Client: How does an antibody grip a surface where acidic and basic side chains crowd around a nonpolar patch? My target is an Lrp/AsnC family transcriptional regulator from Thermoprotei.

Target: MPIYNVYIVSYDEKFIEEVERELSRLSRILKKSRSIVVKSLYYYRVECQGEEELGSALKRLVDVGVISWAKVERTMG

Starting Fv: VH: QVQLVQSGAEVKKPGASVKVSCKAFGYTFTSYSIHWVRQAPGQGLEWVGWIDPRNGKTNYAQKFQGRVTMTRDTSISTAYMELSRLRSDDTAVYYCARFTLSSPGDNIWGQGTMVTVSS VL: DIQMTQSPSSVSASVGDRVTIACRASESVRKLFNWYQQRPGKAPQLLIYAASKLASGVPSRFSGSGSGTDFTLTINSLQPEDFATYYCQQFFSYPETFGGGTKLEIK

Structure prediction before any mutation:
Amino acid sequence: MPIYNVYIVSYDEKFIEEVERELSRLSRILKKSRSIVVKSLYYYRVECQGEEELGSALKRLVDVGVISWAKVERTMG
Amino acid sequence: QVQLVQSGAEVKKPGASVKVSCKAFGYTFTSYSIHWVRQAPGQGLEWVGWIDPRNGKTNYAQKFQGRVTMTRDTSISTAYMELSRLRSDDTAVYYCARFTLSSPGDNIWGQGTMVTVSS
Amino acid sequence: DIQMTQSPSSVSASVGDRVTIACRASESVRKLFNWYQQRPGKAPQLLIYAASKLASGVPSRFSGSGSGTDFTLTINSLQPEDFATYYCQQFFSYPETFGGGTKLEIK
């Protein structure tokens, strides 16, 4: 199963738990951390069958305004 | 078909407790939070709190803190809201609703449970 | 708590009219804001989410606008099925809160 890096910028820390619930529905979270330098930046390493569904869910979270930005990238290749 | 089906109407005396159930059909129960919202007769909507069925974590409106307990039984896809030390002003229809941040259009509501508190 | 003030509390209108309902938050809720429609004896139904996006199956005569503290729901060319009570909601801050409602009645 492919492994991805997921980067999220969130204005509101109170929703990060709900964002992680969305990630866990679509993937298995292997590692998570928060940037010391960029306070609102969160990093996840996830195991997921497909990048497309994960990317679409993150885009909808941006559209709703829960997060401000997200990026998904494959770790191998 | 995706739906939430709630338990039937209840009549209670002041000081008693009530436990309302909300059974989920047609979707993966643990993938969505369950919110509880009440509506007194002829009045507006009031948020009570939510439960995450995956891990049982809750968040209650401060007004209900200490009187409300939300639980779930994942084996039967059912969420519960228990309200204790009932007062007459707790008379309301209690709704459960499925909520997701990434697809709000998929939120659905139960049919509501009338709880009447009277002497 | 963030207070949501709806106005008007009721409005009487005719089929075909344009109706505007306002909701003001006591502090910014950005776009974490919904509109609901509730018919008598029924559960509320999501109408508008993220302040301006139509929920699935909602007719295009409904529109929402606003961000921050001031929000508007507009119904163009009112239809008989639109006579209901409308609620705004914020979920930016806990507790989530609703406006007091606007009852839309036939004239």

Consultant: It has to cover the greasy part of this mostly helical site while offering polar groups partners to replace the water they lose. Every structure and binding effect discussed here is a computational prediction, not a measurement. HC and LC mark the binder's heavy and light chains, residues without a chain label are the target's, and numbering is sequential along each chain.

Client: The first round is HC S102L. What does the serine do?

Consultant: It hydrogen-bonds to Glu22 and Arg25, makes a backbone hydrogen bond with Arg60 and rests against Leu61. Leucine is expected to hurt. No reliable bound structure emerges, possibly because leucine is bulkier and lacks the hydroxyl. The start remains the incumbent, the best design so far, on which each round builds.

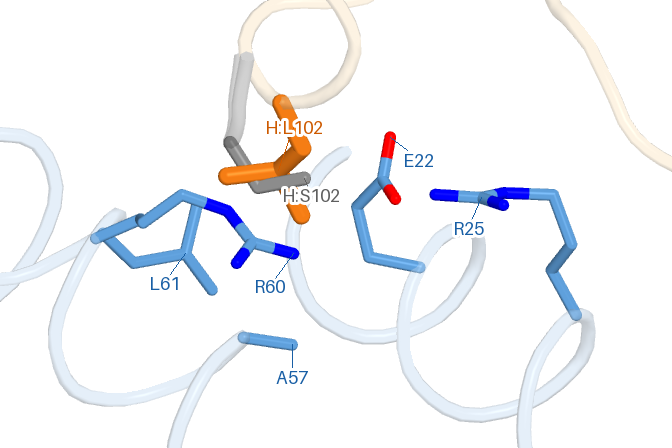
HC S102L near Glu22, Arg25, Arg60 and Leu61, with the old side chain gray, the new one orange and target residues blue. Throughout, dashed lines are the polar contacts of just the one model drawn; the text goes by what most predictions agree on, which may be fewer bonds.

Client: What about HC L101F, where leucine lies against Glu18 and Val66?

Consultant: That is expected to make little difference, so leucine stays. Phenylalanine touches the same two residues, while LC Leu32 loses contact with Val64. The ring apparently adds nothing in this setting.

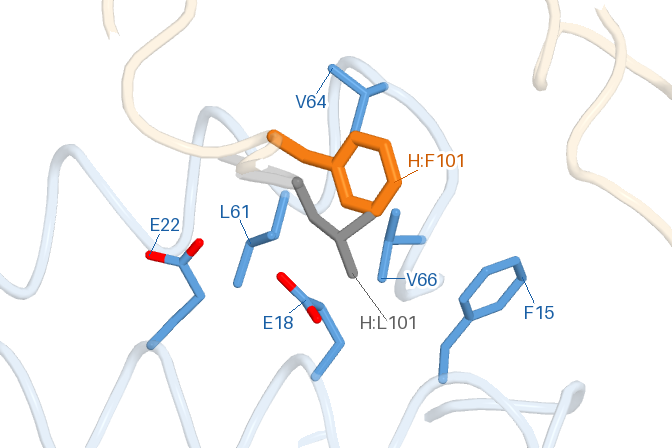
HC L101F beside Phe15, Glu18 and Val66.

Client: Next is HC K57N with LC R30L/L32I/F92E. What do they replace?

Consultant: HC Lys57 and LC Arg30 form salt bridges with Glu17 and Asp12 respectively. LC Leu32 covers Phe15, Val64, Gly65 and Val66, and LC Phe92 has a backbone hydrogen bond with Lys14. The set is expected to hurt and is dropped. Its placement on the target is uncertain. Removing two salt bridges is a plausible cause, but no single edit can be blamed.

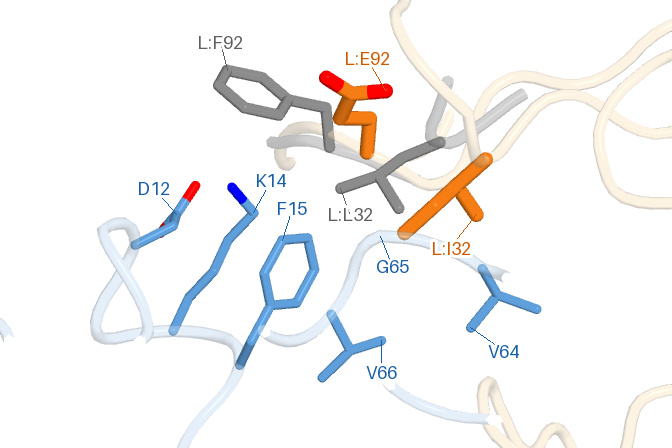
LC L32I/F92E near Lys14, Phe15, Val64 and Val66.

Client: And LC F92K alone, at that backbone contact with Lys14?

Consultant: It is expected to help, and it becomes the incumbent. Lysine keeps the bond and LC Phe91 gains its own backbone bond with Lys14, though LC Leu32 leaves Val64. The loop may sit better, but no new side-chain contact explains the gain.

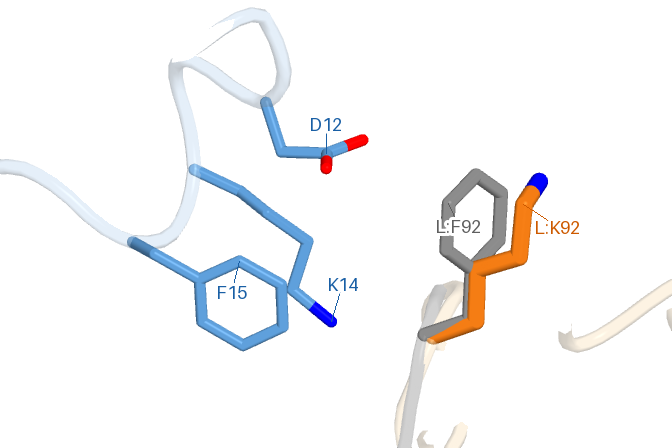
LC F92K alongside Asp12, Lys14 and Phe15.

Client: LC Leu32 now touches Phe15 and Gly65. How does LC L32D fare?

Consultant: It is expected to hurt badly, so leucine is retained. The complex can no longer be modelled with confidence. Aspartate probably pays heavily for shedding water against a nonpolar surface.

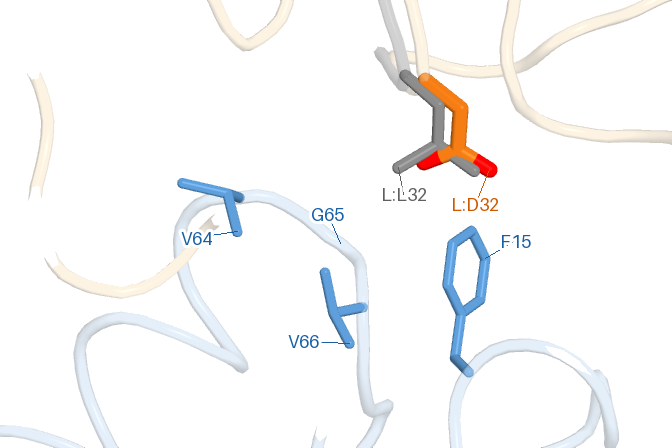
LC L32D facing Phe15, Val64, Gly65 and Val66.

Client: HC Y32E replaces a tyrosine that leans on Arg25 and hydrogen-bonds to it. Does an acid suit that spot?

Consultant: This edit is expected to hurt and is set aside. The glutamate ends up near Glu22 without pairing with Arg25, and HC Thr100 loses its hydrogen bond to Glu22. Repulsion and the missing tyrosine contacts likely outweigh LC Leu32 regaining Val66.

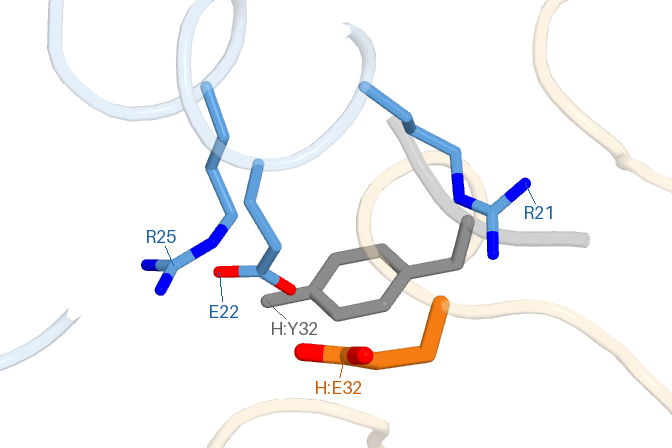
HC Y32E near Arg21, Glu22 and Arg25.

Client: In the incumbent, HC Leu101 touches Glu18 and Val66 and has a backbone hydrogen bond with Glu22. What happens with HC L101E?

Consultant: Glutamate is expected to hurt, leaving the incumbent unchanged. It and HC Thr100 gain hydrogen bonds with Glu18, but its charge sits beside that same acid. HC Thr100 also loses its bond to Glu22, and HC Ser102 its bond to Arg25. The extra charge seems to unsettle this polar network.

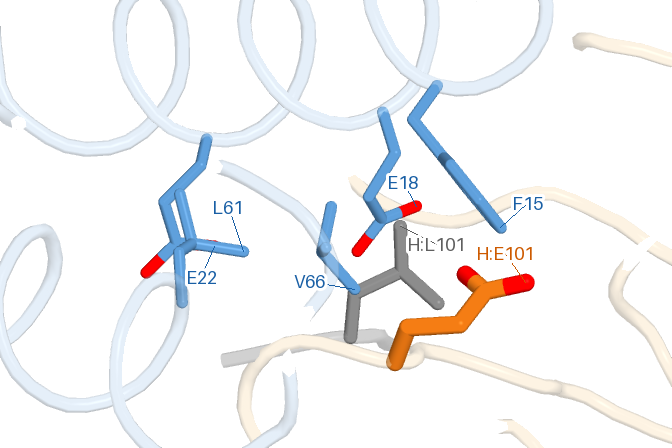
HC L101E among Glu18, Glu22 and Val66.

Client: HC Arg54 only grazes Arg21 and Ser24. What of HC R54Y?

Consultant: No real change is expected, and arginine stays. Tyrosine just brushes Arg21, perhaps too lightly to matter. New contacts from HC Ser33 to Glu18 and LC Leu32 to Val66 bring no net gain.

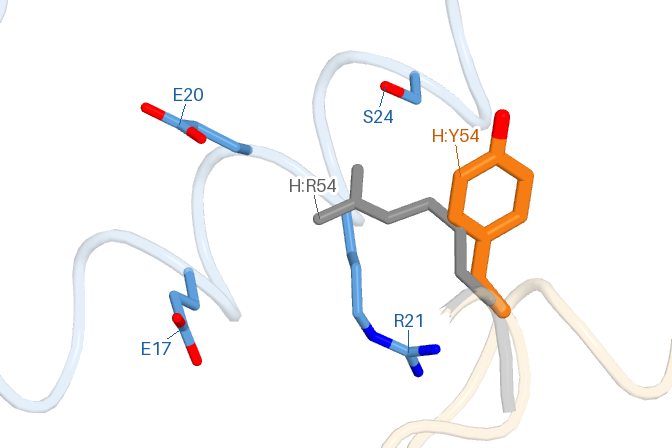
HC R54Y near Glu17, Arg21 and Ser24.

Client: Then HC S33D, where serine hardly reaches Glu18 and Arg21?

Consultant: Aspartate is expected to help and joins LC Lys92 in the incumbent. It forms salt bridges with both Arg21 and Arg25. HC Asp52 now pairs with Arg25 too, HC Trp50 meets Arg21, and HC Arg54 bonds to the Ser24 backbone. HC Ser31 and HC Tyr32 give up their packing against Arg25, but matching two arginines with two acids probably more than compensates.

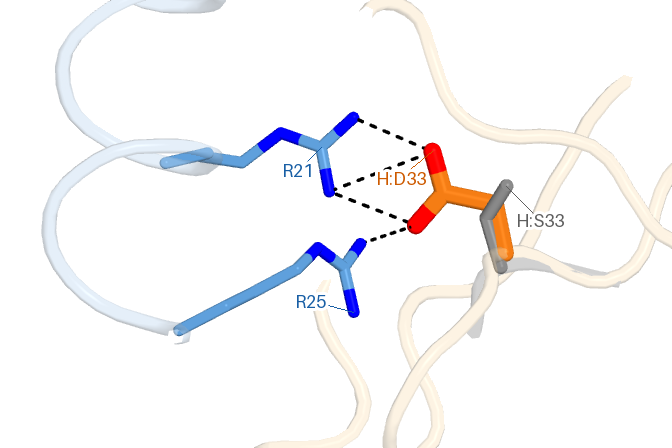
HC S33D with Arg21 and Arg25, the old binder overlaid on the new pose.

Client: HC L101F comes up again on this incumbent. What is the leucine touching now?

Consultant: Glu18, Glu22 and Val66, with the backbone bond to Glu22. This time phenylalanine is expected to hurt, and it is not kept. It makes the same contacts, so they don't explain the decline.

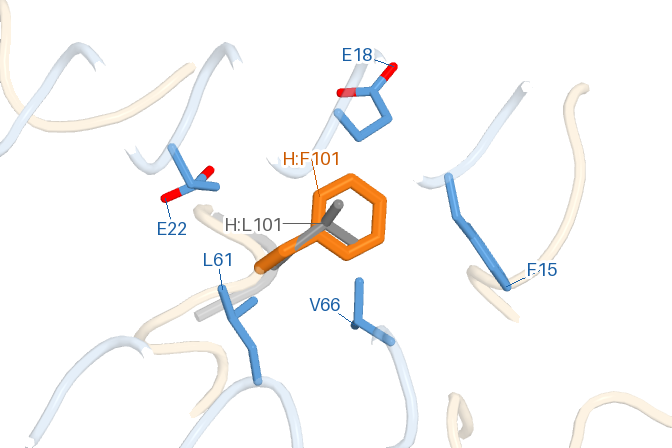
HC L101F beside Glu18, Glu22 and Val66.

Client: How about HC S31E, at a serine that now only skims Arg25?

Consultant: It is expected to hurt, so serine remains. Glutamate also just skims Arg25, and LC Lys53 picks up a contact with Asp63. Neither accounts for the loss, but an acid near an arginine evidently need not form a salt bridge.

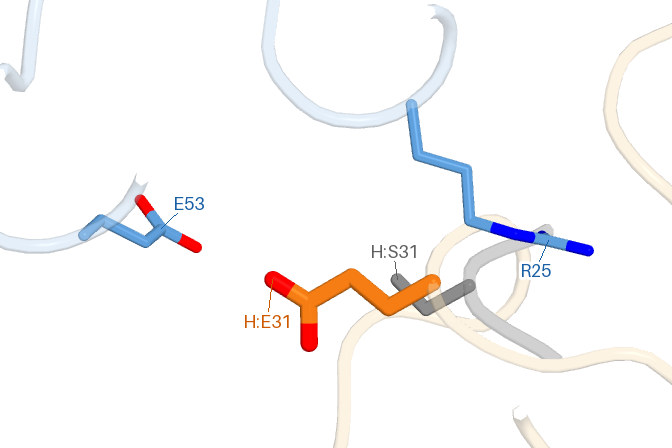
HC S31E with Arg25 and Glu53.

Client: HC Ser102 still bonds with Glu22 and Arg60 and touches Leu61. What does HC S102K do?

Consultant: Lysine is expected to hurt and is discarded. It gains a salt bridge with Glu22 and keeps Leu61, but the backbone bond with Arg60 disappears. Together with the leucine result, this suggests that the position suits a small residue.

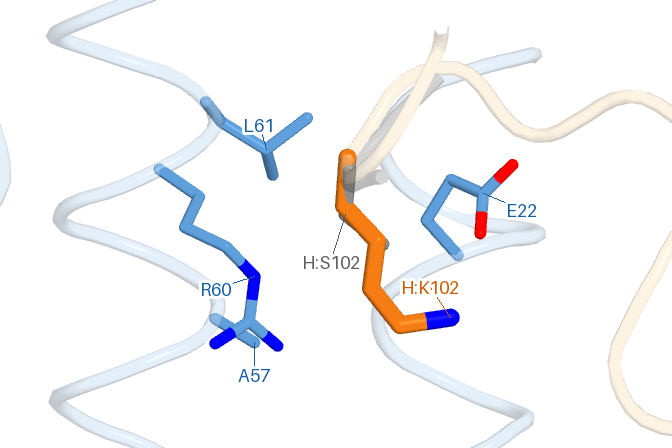
HC S102K among Glu22, Ala57, Arg60 and Leu61.

Client: This round combines HC N55S/L101F with LC K92F/E96W. Where do those sit?

Consultant: HC Asn55 and LC Glu96 have no stable target contact, LC Lys92 now rests on Phe15, and HC Leu101 still meets Glu18, Glu22 and Val66. Together the edits are expected to help, and all four enter the incumbent. HC Phe101 trades packing against Glu22 for Phe15, keeping its backbone bond, while LC Phe92 covers Lys14 and Phe15. HC Ser55 and LC Trp96 make no lasting contact. Elsewhere, HC Lys57 regains its salt bridge with Glu17, and HC Asp33 comes near the like-charged Glu18. Aromatic packing around Phe15 may contribute, but the credit belongs to the set, especially as HC L101F alone is expected to hurt.

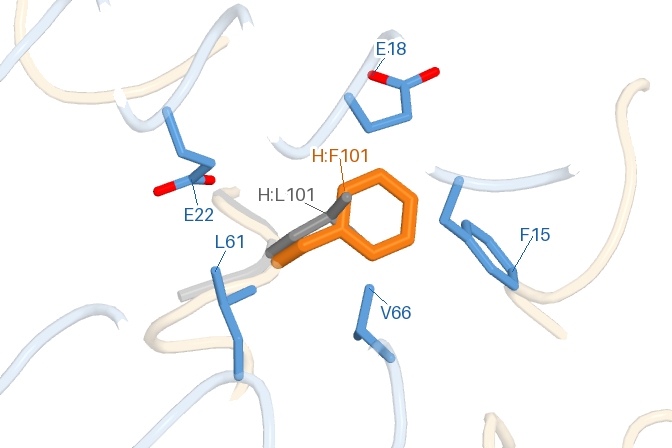
HC L101F with Phe15, Glu18, Glu22 and Val66.

Client: And HC F99Y/F101L with LC Y94T/W96E?

Consultant: HC Phe101 lies against Phe15, Glu18 and Val66, and LC Tyr94 touches and hydrogen-bonds to Glu18. HC Phe99 and LC Trp96 have no consistent partner on the target. This combination is expected to hurt, so the incumbent stands. HC Leu101 touches Leu61 and Val66 but misses Phe15 and Glu18, and the other three new residues form no steady contact. Less coverage of Phe15 and Glu18 could be responsible, though the edits can't be separated.

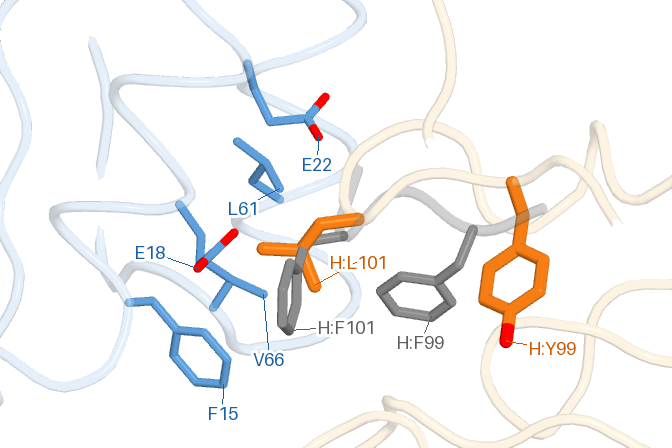
HC F99Y/F101L near Phe15, Glu18, Leu61 and Val66.

Client: What about LC F92Y, on the ring that covers Lys14 and Phe15?

Consultant: It is expected to be roughly neutral, and phenylalanine stays. Tyrosine keeps both contacts and adds a hydrogen bond to Asp12 and a backbone bond with Lys14. These may merely replace bonds to water.

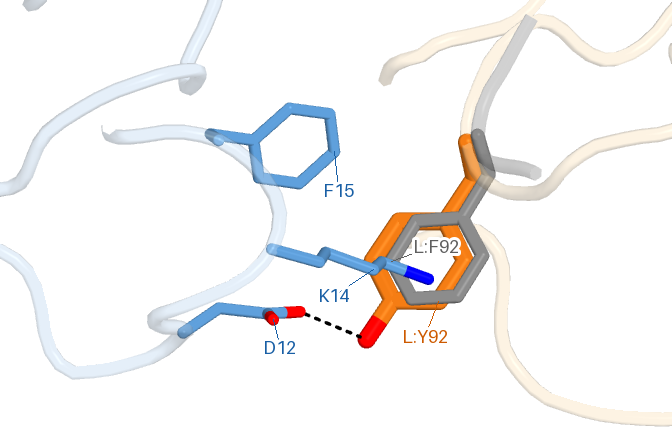
LC F92Y beside Asp12, Lys14 and Phe15.

Client: LC Lys53 makes glancing contact with Asp63. How does LC K53Y compare?

Consultant: Predicted binding is about the same, so lysine is kept. Tyrosine scarcely reaches Asp63 either, which suggests a peripheral position.

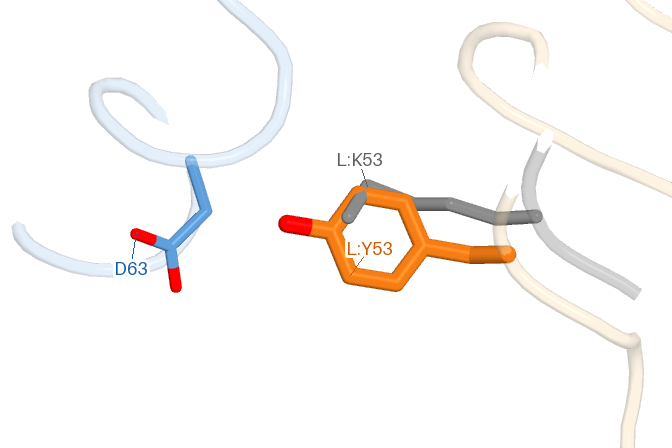
LC K53Y next to Asp63.

Client: And LC A50W, where alanine lightly touches Val64?

Consultant: Tryptophan is expected to hurt. It reaches Arg60 and Val64, but HC Pro104 and LC Phe91 lose Val64, and HC Arg54 loses Arg25. Despite some added packing at Glu22 and Val66, the large ring seems to displace useful neighbours.

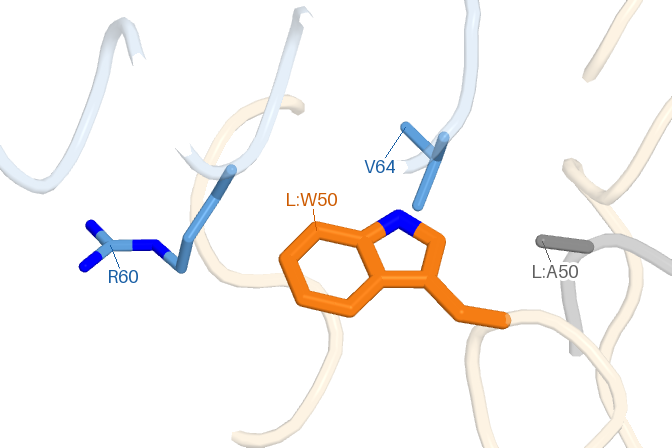
LC A50W against Arg60 and Val64.

Client: Which design ranks highest overall?

Consultant: The incumbent from round thirteen. It differs from the start by HC S33D/N55S/L101F and LC E96W, with LC Phe92 restored. It is predicted to bind far better than the start, and its interface is modelled with confidence.

Final Fv: VH: QVQLVQSGAEVKKPGASVKVSCKAFGYTFTSYDIHWVRQAPGQGLEWVGWIDPRSGKTNYAQKFQGRVTMTRDTSISTAYMELSRLRSDDTAVYYCARFTFSSPGDNIWGQGTMVTVSS VL: DIQMTQSPSSVSASVGDRVTIACRASESVRKLFNWYQQRPGKAPQLLIYAASKLASGVPSRFSGSGSGTDFTLTINSLQPEDFATYYCQQFFSYPWTFGGGTKLEIK

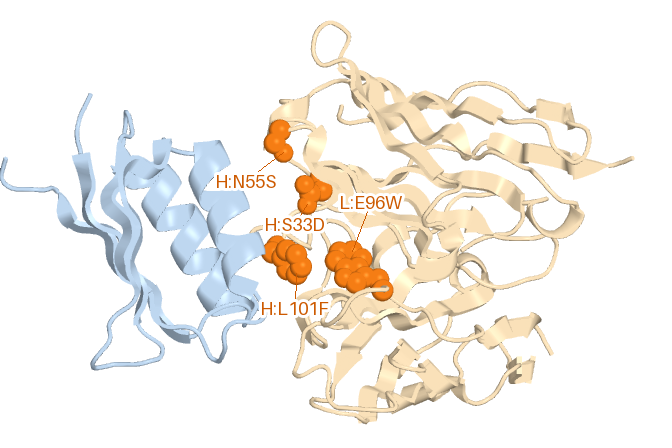
The final complex, with the target pale blue, the binder pale orange and side chains that differ from the start as orange spheres.

Client: So what does this target want from a binder?

Consultant: The predictions favor acids at HC 33 and HC 52, paired with Arg21 and Arg25. The target's own acids take polar partners: HC Lys57 for Glu17, LC Tyr94 for Glu18, and HC Thr100 and the small HC Ser102 for Glu22. The patch of Phe15, Val64 and Val66 favors nonpolar cover from LC Leu32, LC Phe91, HC Pro104 and HC 101, where phenylalanine comes out ahead only alongside other edits. LC 92 is more tolerant, accepting phenylalanine, tyrosine or lysine.

They disfavor aspartate at LC 32 most strongly, along with glutamate at HC 31, HC 32 or HC 101 and bulk at HC 102 or LC 50. An added acid looks useful where it actually pairs with the arginines, and any new contact has to be weighed against those it displaces.